Side-chain substitutions in a nanobody designed against a NusG domain-containing protein

The target is a NusG domain-containing protein from Myxococcia, or possibly one domain of it.

Target sequence: MRFLFWLTFVVGTVSFGYYKYTSYQKYQRELERPYWGSYIYKDVLKIENLRKTKKIHMTLMPGMRAHIKIETIAMGIRGVEESKQDWSVDKGQLTIFSPFAGWLKCHKTKKGLRCKRSVDIFVFRKINKKAKLELLDDD

Starting nanobody, numbered sequentially along the chain: QVQLQESGGGLVQAGGSLRLSCVASGRTLSRHIMVWFRQAPGKERKFVAAIYKGSESYAESVKGRFTISRDNAKNTVHLQMNSLKPEDTAVYYCHSQHLFSFEDYWGKGTQVTVSS

Structure prediction before any mutation:
Amino acid sequence: MRFLFWLTFVVGTVSFGYYKYTSYQKYQRELERPYWGSYIYKDVLKIENLRKTKKIHMTLMPGMRAHIKIETIAMGIRGVEESKQDWSVDKGQLTIFSPFAGWLKCHKTKKGLRCKRSVDIFVFRKINKKAKLELLDDD
Amino acid sequence: QVQLQESGGGLVQAGGSLRLSCVASGRTLSRHIMVWFRQAPGKERKFVAAIYKGSESYAESVKGRFTISRDNAKNTVHLQMNSLKPEDTAVYYCHSQHLFSFEDYWGKGTQVTVSS
């Protein structure tokens, strides 16, 4: 009798904890969902008839995870750096660290993300999977 | 901060060879494109060659004659110039440009003179 009471109490506690955990995960997923996807920032600079193109690809994934890929093409050289980062969102403001731009504070726009570091502005456009593939193949 | 110092310039006969070196003092420039430019008297500065990791790029006028190389352990970039022509006469500048940020540096230049 005391053994069955303890077993029932333990099962009840674990079940309630599992329910709270899954409910919290679902709530977090709903906060994240508007931001999931891939985004691109592109900057083009001309120096003495030479063109420098800088692209930042930012992929925001479930679980507050991100993949950042920075690509530059200059003087016939293509350089790529990649990193895995965490992101967070609070009251409509997204925060993410870019290895070469520092901490970015972003808000969602119709077409993507508008990010700020100090006085610098980075406008990212959201891309679909098909358009992203065509851009990369056109290197 | 970072300083670039070129060396190896001088006077050479047409058809000859020269090896330029650029040593970076201060920190490692591993994420920099290392570049050689040249400027003939009264002319604009022109691109010669660039290197980043295993990738190299050359101006059409020097392809097959010039070779850029990089020694990260010594923080040094070289420009091997073969089959030199009088048209190669210029001040040669080492340039360093961070691939992913706004950081760049210029050397003071070294004179290369190719006589007929």

All structures and effects on binding described here are computed, not measured.

(1) The model suggests that Arg31→Thr, Ser57→Leu and Phe100→Arg together leave affinity far lower than before. In the starting template, CDR1 Arg31 forms a salt bridge with target Glu81, CDR2 Ser57 hydrogen-bonds to the target's Met75 backbone, and CDR3 Phe100 lies against target Ile70, Gly79, Val80, Glu81 and Phe100. The variant cannot be placed reliably on the target, and no single substitution can be blamed.

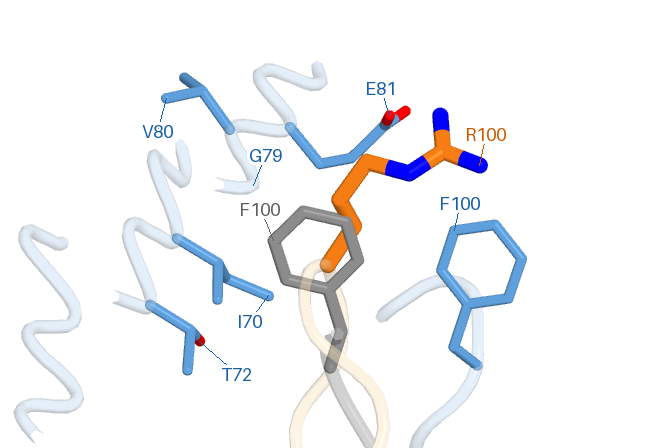
Binder Phe100→Arg near target Ile70, Glu81 and Phe100, with the old side chain gray, the new one orange and target residues blue. These views use one predicted model apiece and draw its polar contacts as dashes; a bond that most other predictions lack is treated as absent in the text.

(2) With Ile51→Val in CDR2 and Ser101→Thr in CDR3, the nanobody is predicted to bind more tightly than the template. Position 51 only grazes target Ile77 in either form. Whereas Ser101 makes little contact, Thr101 forms a backbone hydrogen bond to target Lys52 and rests on target Phe100, perhaps helped by its added methyl group. Framework Glu44 also gains a hydrogen bond to target Asn49. Both substitutions enter the template.

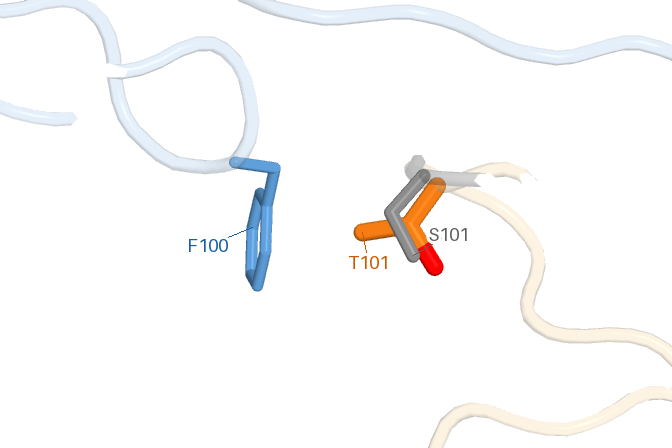
Binder Ser101→Thr beside target Phe100.

(3) Following Ser55→Lys in CDR2, the modelled complex is about equally stable. The serine's packing on target Ile77 gives way to a hydrogen bond with the target's Arg78 backbone. The exchange appears even, and the template keeps serine.

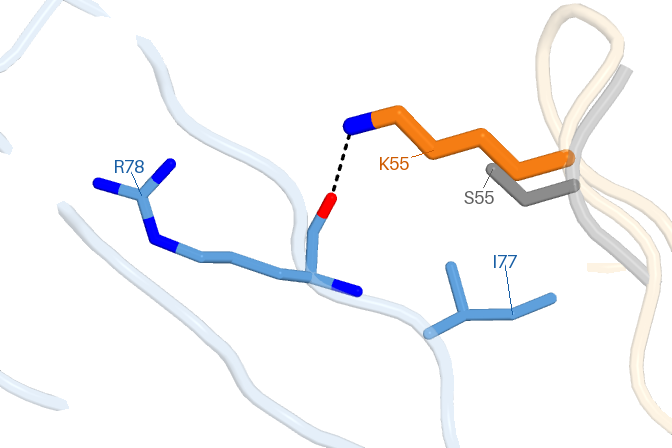
Binder Ser55→Lys with target Ile77 and Arg78.

(4) Predicted affinity after Arg31→Asn, Gln97→Ile and His98→Trp stands below that of the template. Asn31, short and neutral, loses the salt bridge to target Glu81. In CDR3, Ile97 packs against target Lys52 but cannot hydrogen-bond to it as glutamine does, and the backbone hydrogen bond from position 98 moves from target Lys52 to Lys54. Poorer pairing with the target's charges may explain the decline, and none of the substitutions is retained.

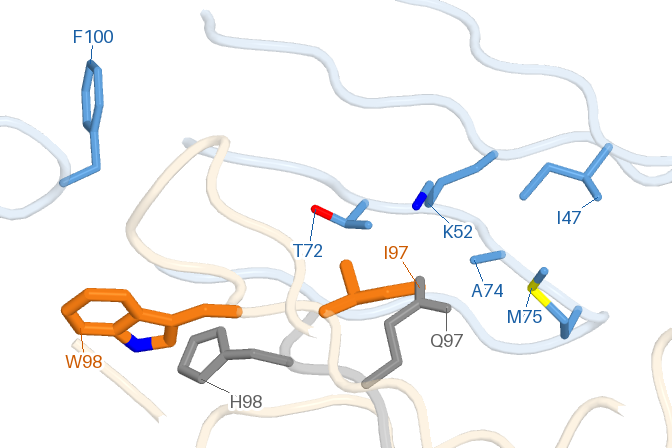
Binder Gln97→Ile and His98→Trp near target Ile47, Lys52 and Phe100.

(5) The model suggests that Tyr52→Phe in CDR2 leaves affinity about where it was. Either ring packs on target Ile77, so the hydroxyl seems to contribute little in this template. Tyrosine stays.

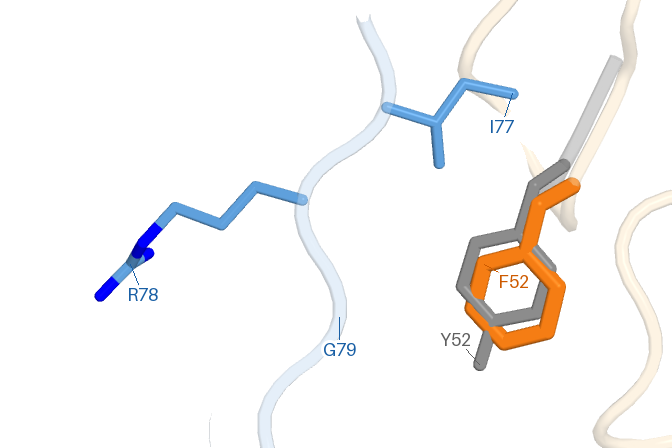
Binder Tyr52→Phe with target Ile77, Arg78 and Gly79.

(6) Combining Tyr52→Ser with Phe100→Pro gives a far looser predicted binder than the template. Serine removes the ring that covers target Ile77. Proline removes the ring lying across target Ile70 and its neighbours, and also constrains the CDR3 backbone where it hydrogen-bonds to target Lys54. No dependable binding geometry emerges, so the causes remain uncertain, and the template is unchanged.

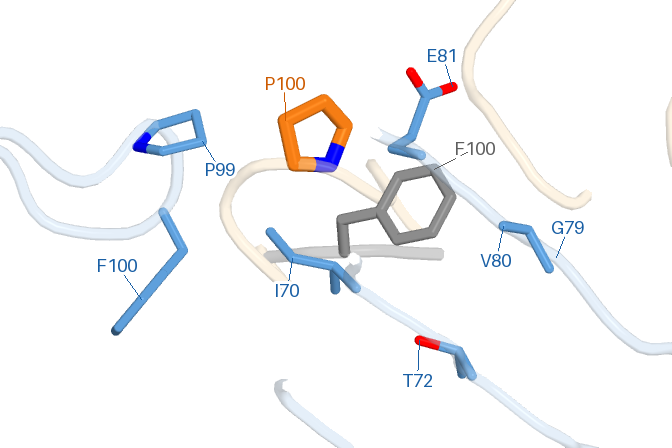
Binder Phe100→Pro near target Ile70, Val80, Glu81 and Phe100.

(7) Following Ile33→Leu, Gln97→Glu and Phe100→Leu, the computed complex is far more stable. CDR1 Leu33 keeps the contact with target Ile77. Glu97 replaces a neutral hydrogen bond with salt bridges to target Lys52 and Lys54, a natural match of charge. Leu100 retains target Ile70 and Glu81 but turns toward Glu82, Ser83 and Pro99, and binder Tyr52 now hydrogen-bonds to target Glu81 and the Val80 backbone. Charge pairing and repacking may both contribute, and all three substitutions join the template.

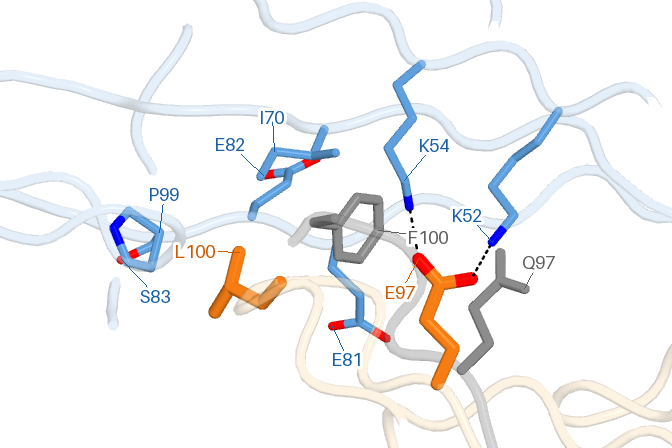
Binder Phe100→Leu and Gln97→Glu with target Lys52, Lys54, Glu81 and Pro99, the old binder laid onto the new pose.

(8) Computed affinity after Leu33→Asp, Leu100→Met and Phe102→Tyr stands far below that of the template. Asp33 abandons target Ile77 for a salt bridge with Lys52, and Met100 leaves target Pro99 for Thr72 and Gly79. In CDR3, Phe102 lies on target Lys54, Ile56, Ile70 and Phe100, whereas Tyr102 loses the isoleucines and hydrogen-bonds to target Asp43. The whole nanobody shifts, and the new polar contacts apparently fail to repay the lost nonpolar packing. The variant is set aside.

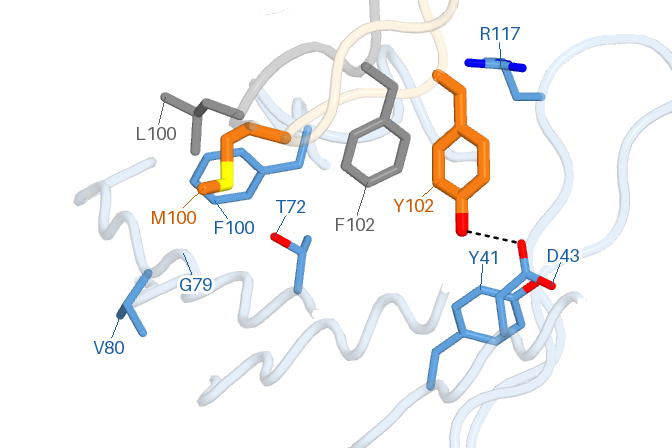
Binder Leu100→Met and Phe102→Tyr near target Tyr41, Asp43, Thr72 and Phe100.

(9) The model suggests that His98→Asp in CDR3 leaves affinity higher than before. Neither residue touches the target consistently in this pose, so direct contacts do not explain the gain. Elsewhere, binder Phe37 moves from target Leu50 to Ile47 and Glu48, and binder His95 also reaches Ile47. The salt bridge from binder Arg31 lapses, as does the contact of Leu100 with target Ile70. Asp98 is carried forward.

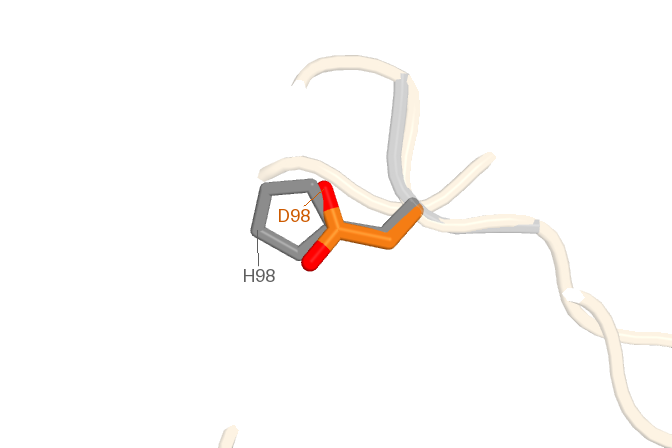
Binder His98→Asp, with no target residue close enough to be drawn.

(10) The variant carrying Leu33→Ile and Leu100→Phe is expected to bind far more loosely than the template. Position 33 still meets target Ile77, but the ring at position 100 lies on target Ile70 and Glu81 instead of Glu81 and Pro99, and binder Tyr52 loses its hydrogen bond to the target's Val80 backbone. Since Glu97 is still present, at least one of the leucines evidently matters in its own right. Both stay in the template.

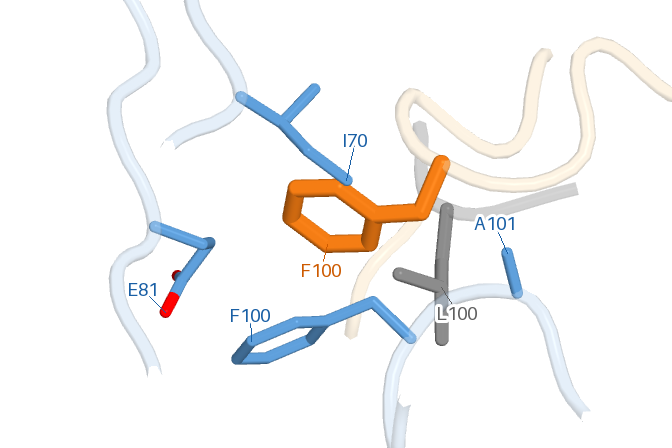
Binder Leu100→Phe near target Ile70, Glu81 and Phe100, the old binder laid onto the new pose.

(11) Following Thr28→Ser and Leu100→Phe, the modelled complex is far less stable. Position 28, in CDR1, has no lasting target contact either way. The new phenylalanine again misses target Pro99, lying on Ile70, Glu81 and Phe100, and binder Phe37 again leaves target Ile47. The recurring loss points to the ring as a poorer fit than leucine, although this substitution is never made alone. The template stands.

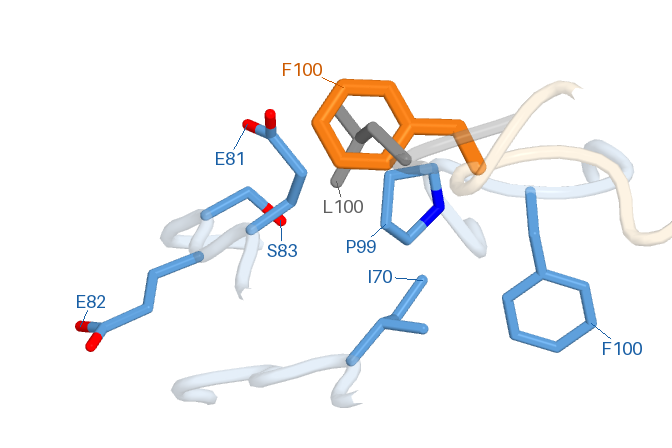
Binder Leu100→Phe among target Ile70, Glu81, Pro99 and Phe100.

(12) Predicted affinity after Tyr52→Ser alone stands far below that of the template. Tyrosine here covers target Ile77 and Gly79 and hydrogen-bonds to Glu81 and the Val80 backbone, while serine scarcely reaches Ile77. A hydroxyl on so short a side chain apparently cannot replace the ring's packing and reach. Tyr52 is kept.

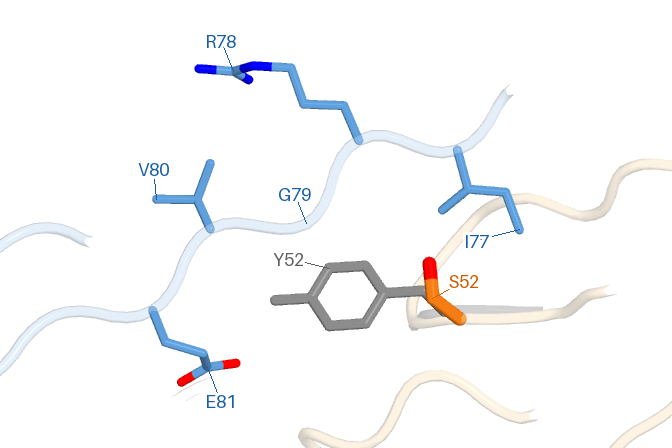
Binder Tyr52→Ser beside the target strand from Ile77 to Glu81.

(13) The model suggests that Tyr52→Trp with Phe102→Tyr leaves affinity far lower than before. Trp52 packs on target Ile77, Gly79 and Glu81 but makes none of tyrosine's hydrogen bonds. Tyr102 retains only target Lys54, losing Ile56, Ile70 and Phe100, possibly because its hydroxyl suits that nonpolar patch poorly. Either change could be responsible, and neither is adopted.

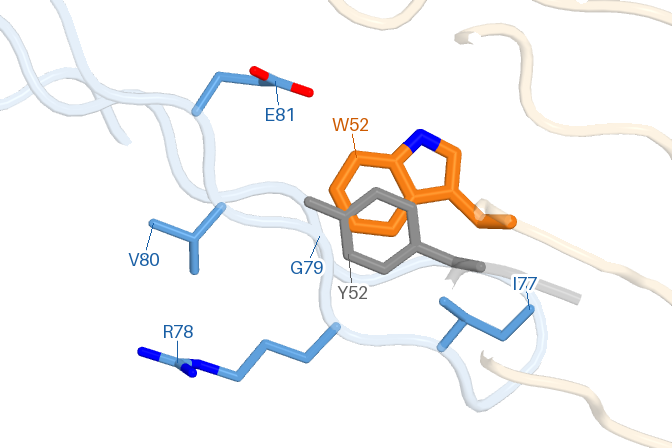
Binder Tyr52→Trp with target Ile77, Gly79, Val80 and Glu81.

(14) Ser55→Asp together with Thr101→Leu yields a far looser computed binder than the template. Position 55 remains at the margin of target Ile77. Thr101 by now only brushes target Pro99 and Phe100, whereas Leu101 packs on that phenylalanine and forms a backbone hydrogen bond to target Arg117. These local gains do not account for the outcome, although binder Phe37 and His95 both lose target Ile47. The template is retained.

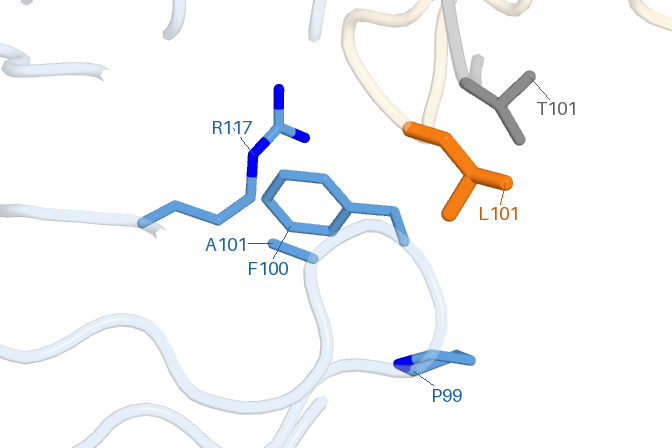
Binder Thr101→Leu near target Pro99, Phe100 and Arg117.

(15) Following Ala50→Asn, Thr101→Ser and Phe102→Trp, the predicted complex is far less stable. In CDR2, Asn50 adds a hydrogen bond to the target's Ala74 backbone, which alanine lacks, and Ser101 contacts target Phe100 and Arg117. Trp102 keeps target Lys54, Ile56 and Ile70 but trades Phe100 for Tyr41, Lys55 and Phe122. Meanwhile, binder Leu33 and Val35 lose target Ile77 and Met75, respectively, suggesting that the larger side chains unsettle packing elsewhere. None of the substitutions is kept.

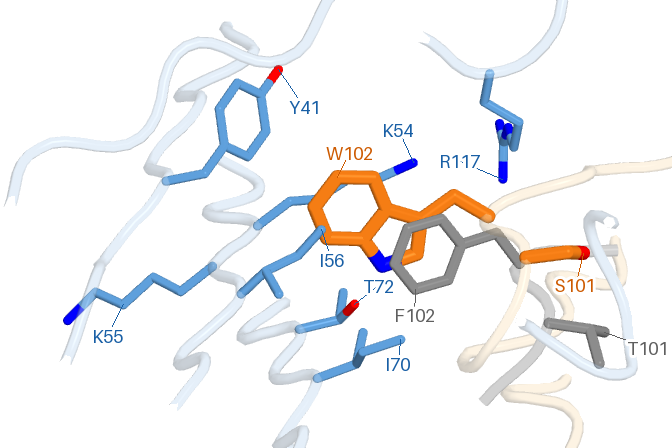
Binder Phe102→Trp and Thr101→Ser near target Tyr41, Lys54, Ile56, Ile70 and Arg117.

The best design is therefore variant 9, which carries Ile33→Leu, Ile51→Val, Gln97→Glu, His98→Asp, Phe100→Leu and Ser101→Thr. It is predicted to bind far more tightly than the starting nanobody, with a confidently modelled interface.

Final sequence: QVQLQESGGGLVQAGGSLRLSCVASGRTLSRHLMVWFRQAPGKERKFVAAVYKGSESYAESVKGRFTISRDNAKNTVHLQMNSLKPEDTAVYYCHSEDLLTFEDYWGKGTQVTVSS

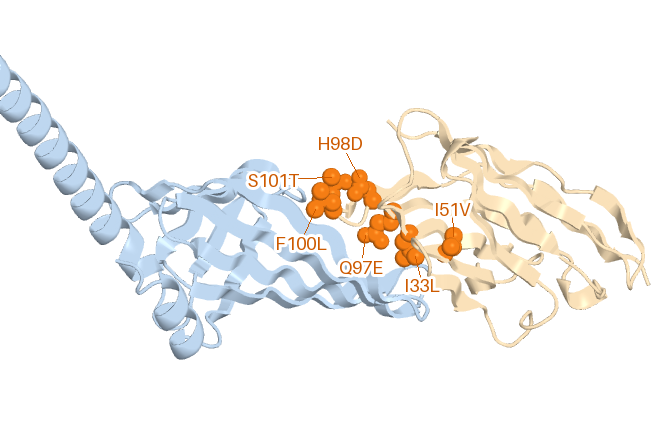
The whole final complex, with the target pale blue, the binder pale orange and side chains that differ from the start as orange spheres.

Against this target, the predictions favor a CDR3 that combines negative charge with moderately sized nonpolar side chains. Glu97 pairs with target Lys52 and Lys54, Leu100 fits against target Glu81 and Pro99, and Phe102 covers target Ile56, Ile70 and Phe100. Aspartate is preferred to histidine at binder position 98, for reasons that remain unclear. Position 52 calls for an aromatic ring over target Ile77, with tyrosine also able to hydrogen-bond to target Val80 and Glu81 in the final pose. Nonpolar binder residues complete the interface: Leu33 on target Ile77, Val35 and Phe47 on target Met75, and Phe37 on target Ile47.

The clearest change to avoid is shortening binder position 52 to serine. The predictions also disfavor variants with phenylalanine, methionine, proline or arginine at 100, tyrosine or tryptophan at 102, or aspartate at 33, although these alternatives are only assessed alongside other substitutions. New contacts at the margins tend not to raise predicted affinity when they come at the expense of the established packing.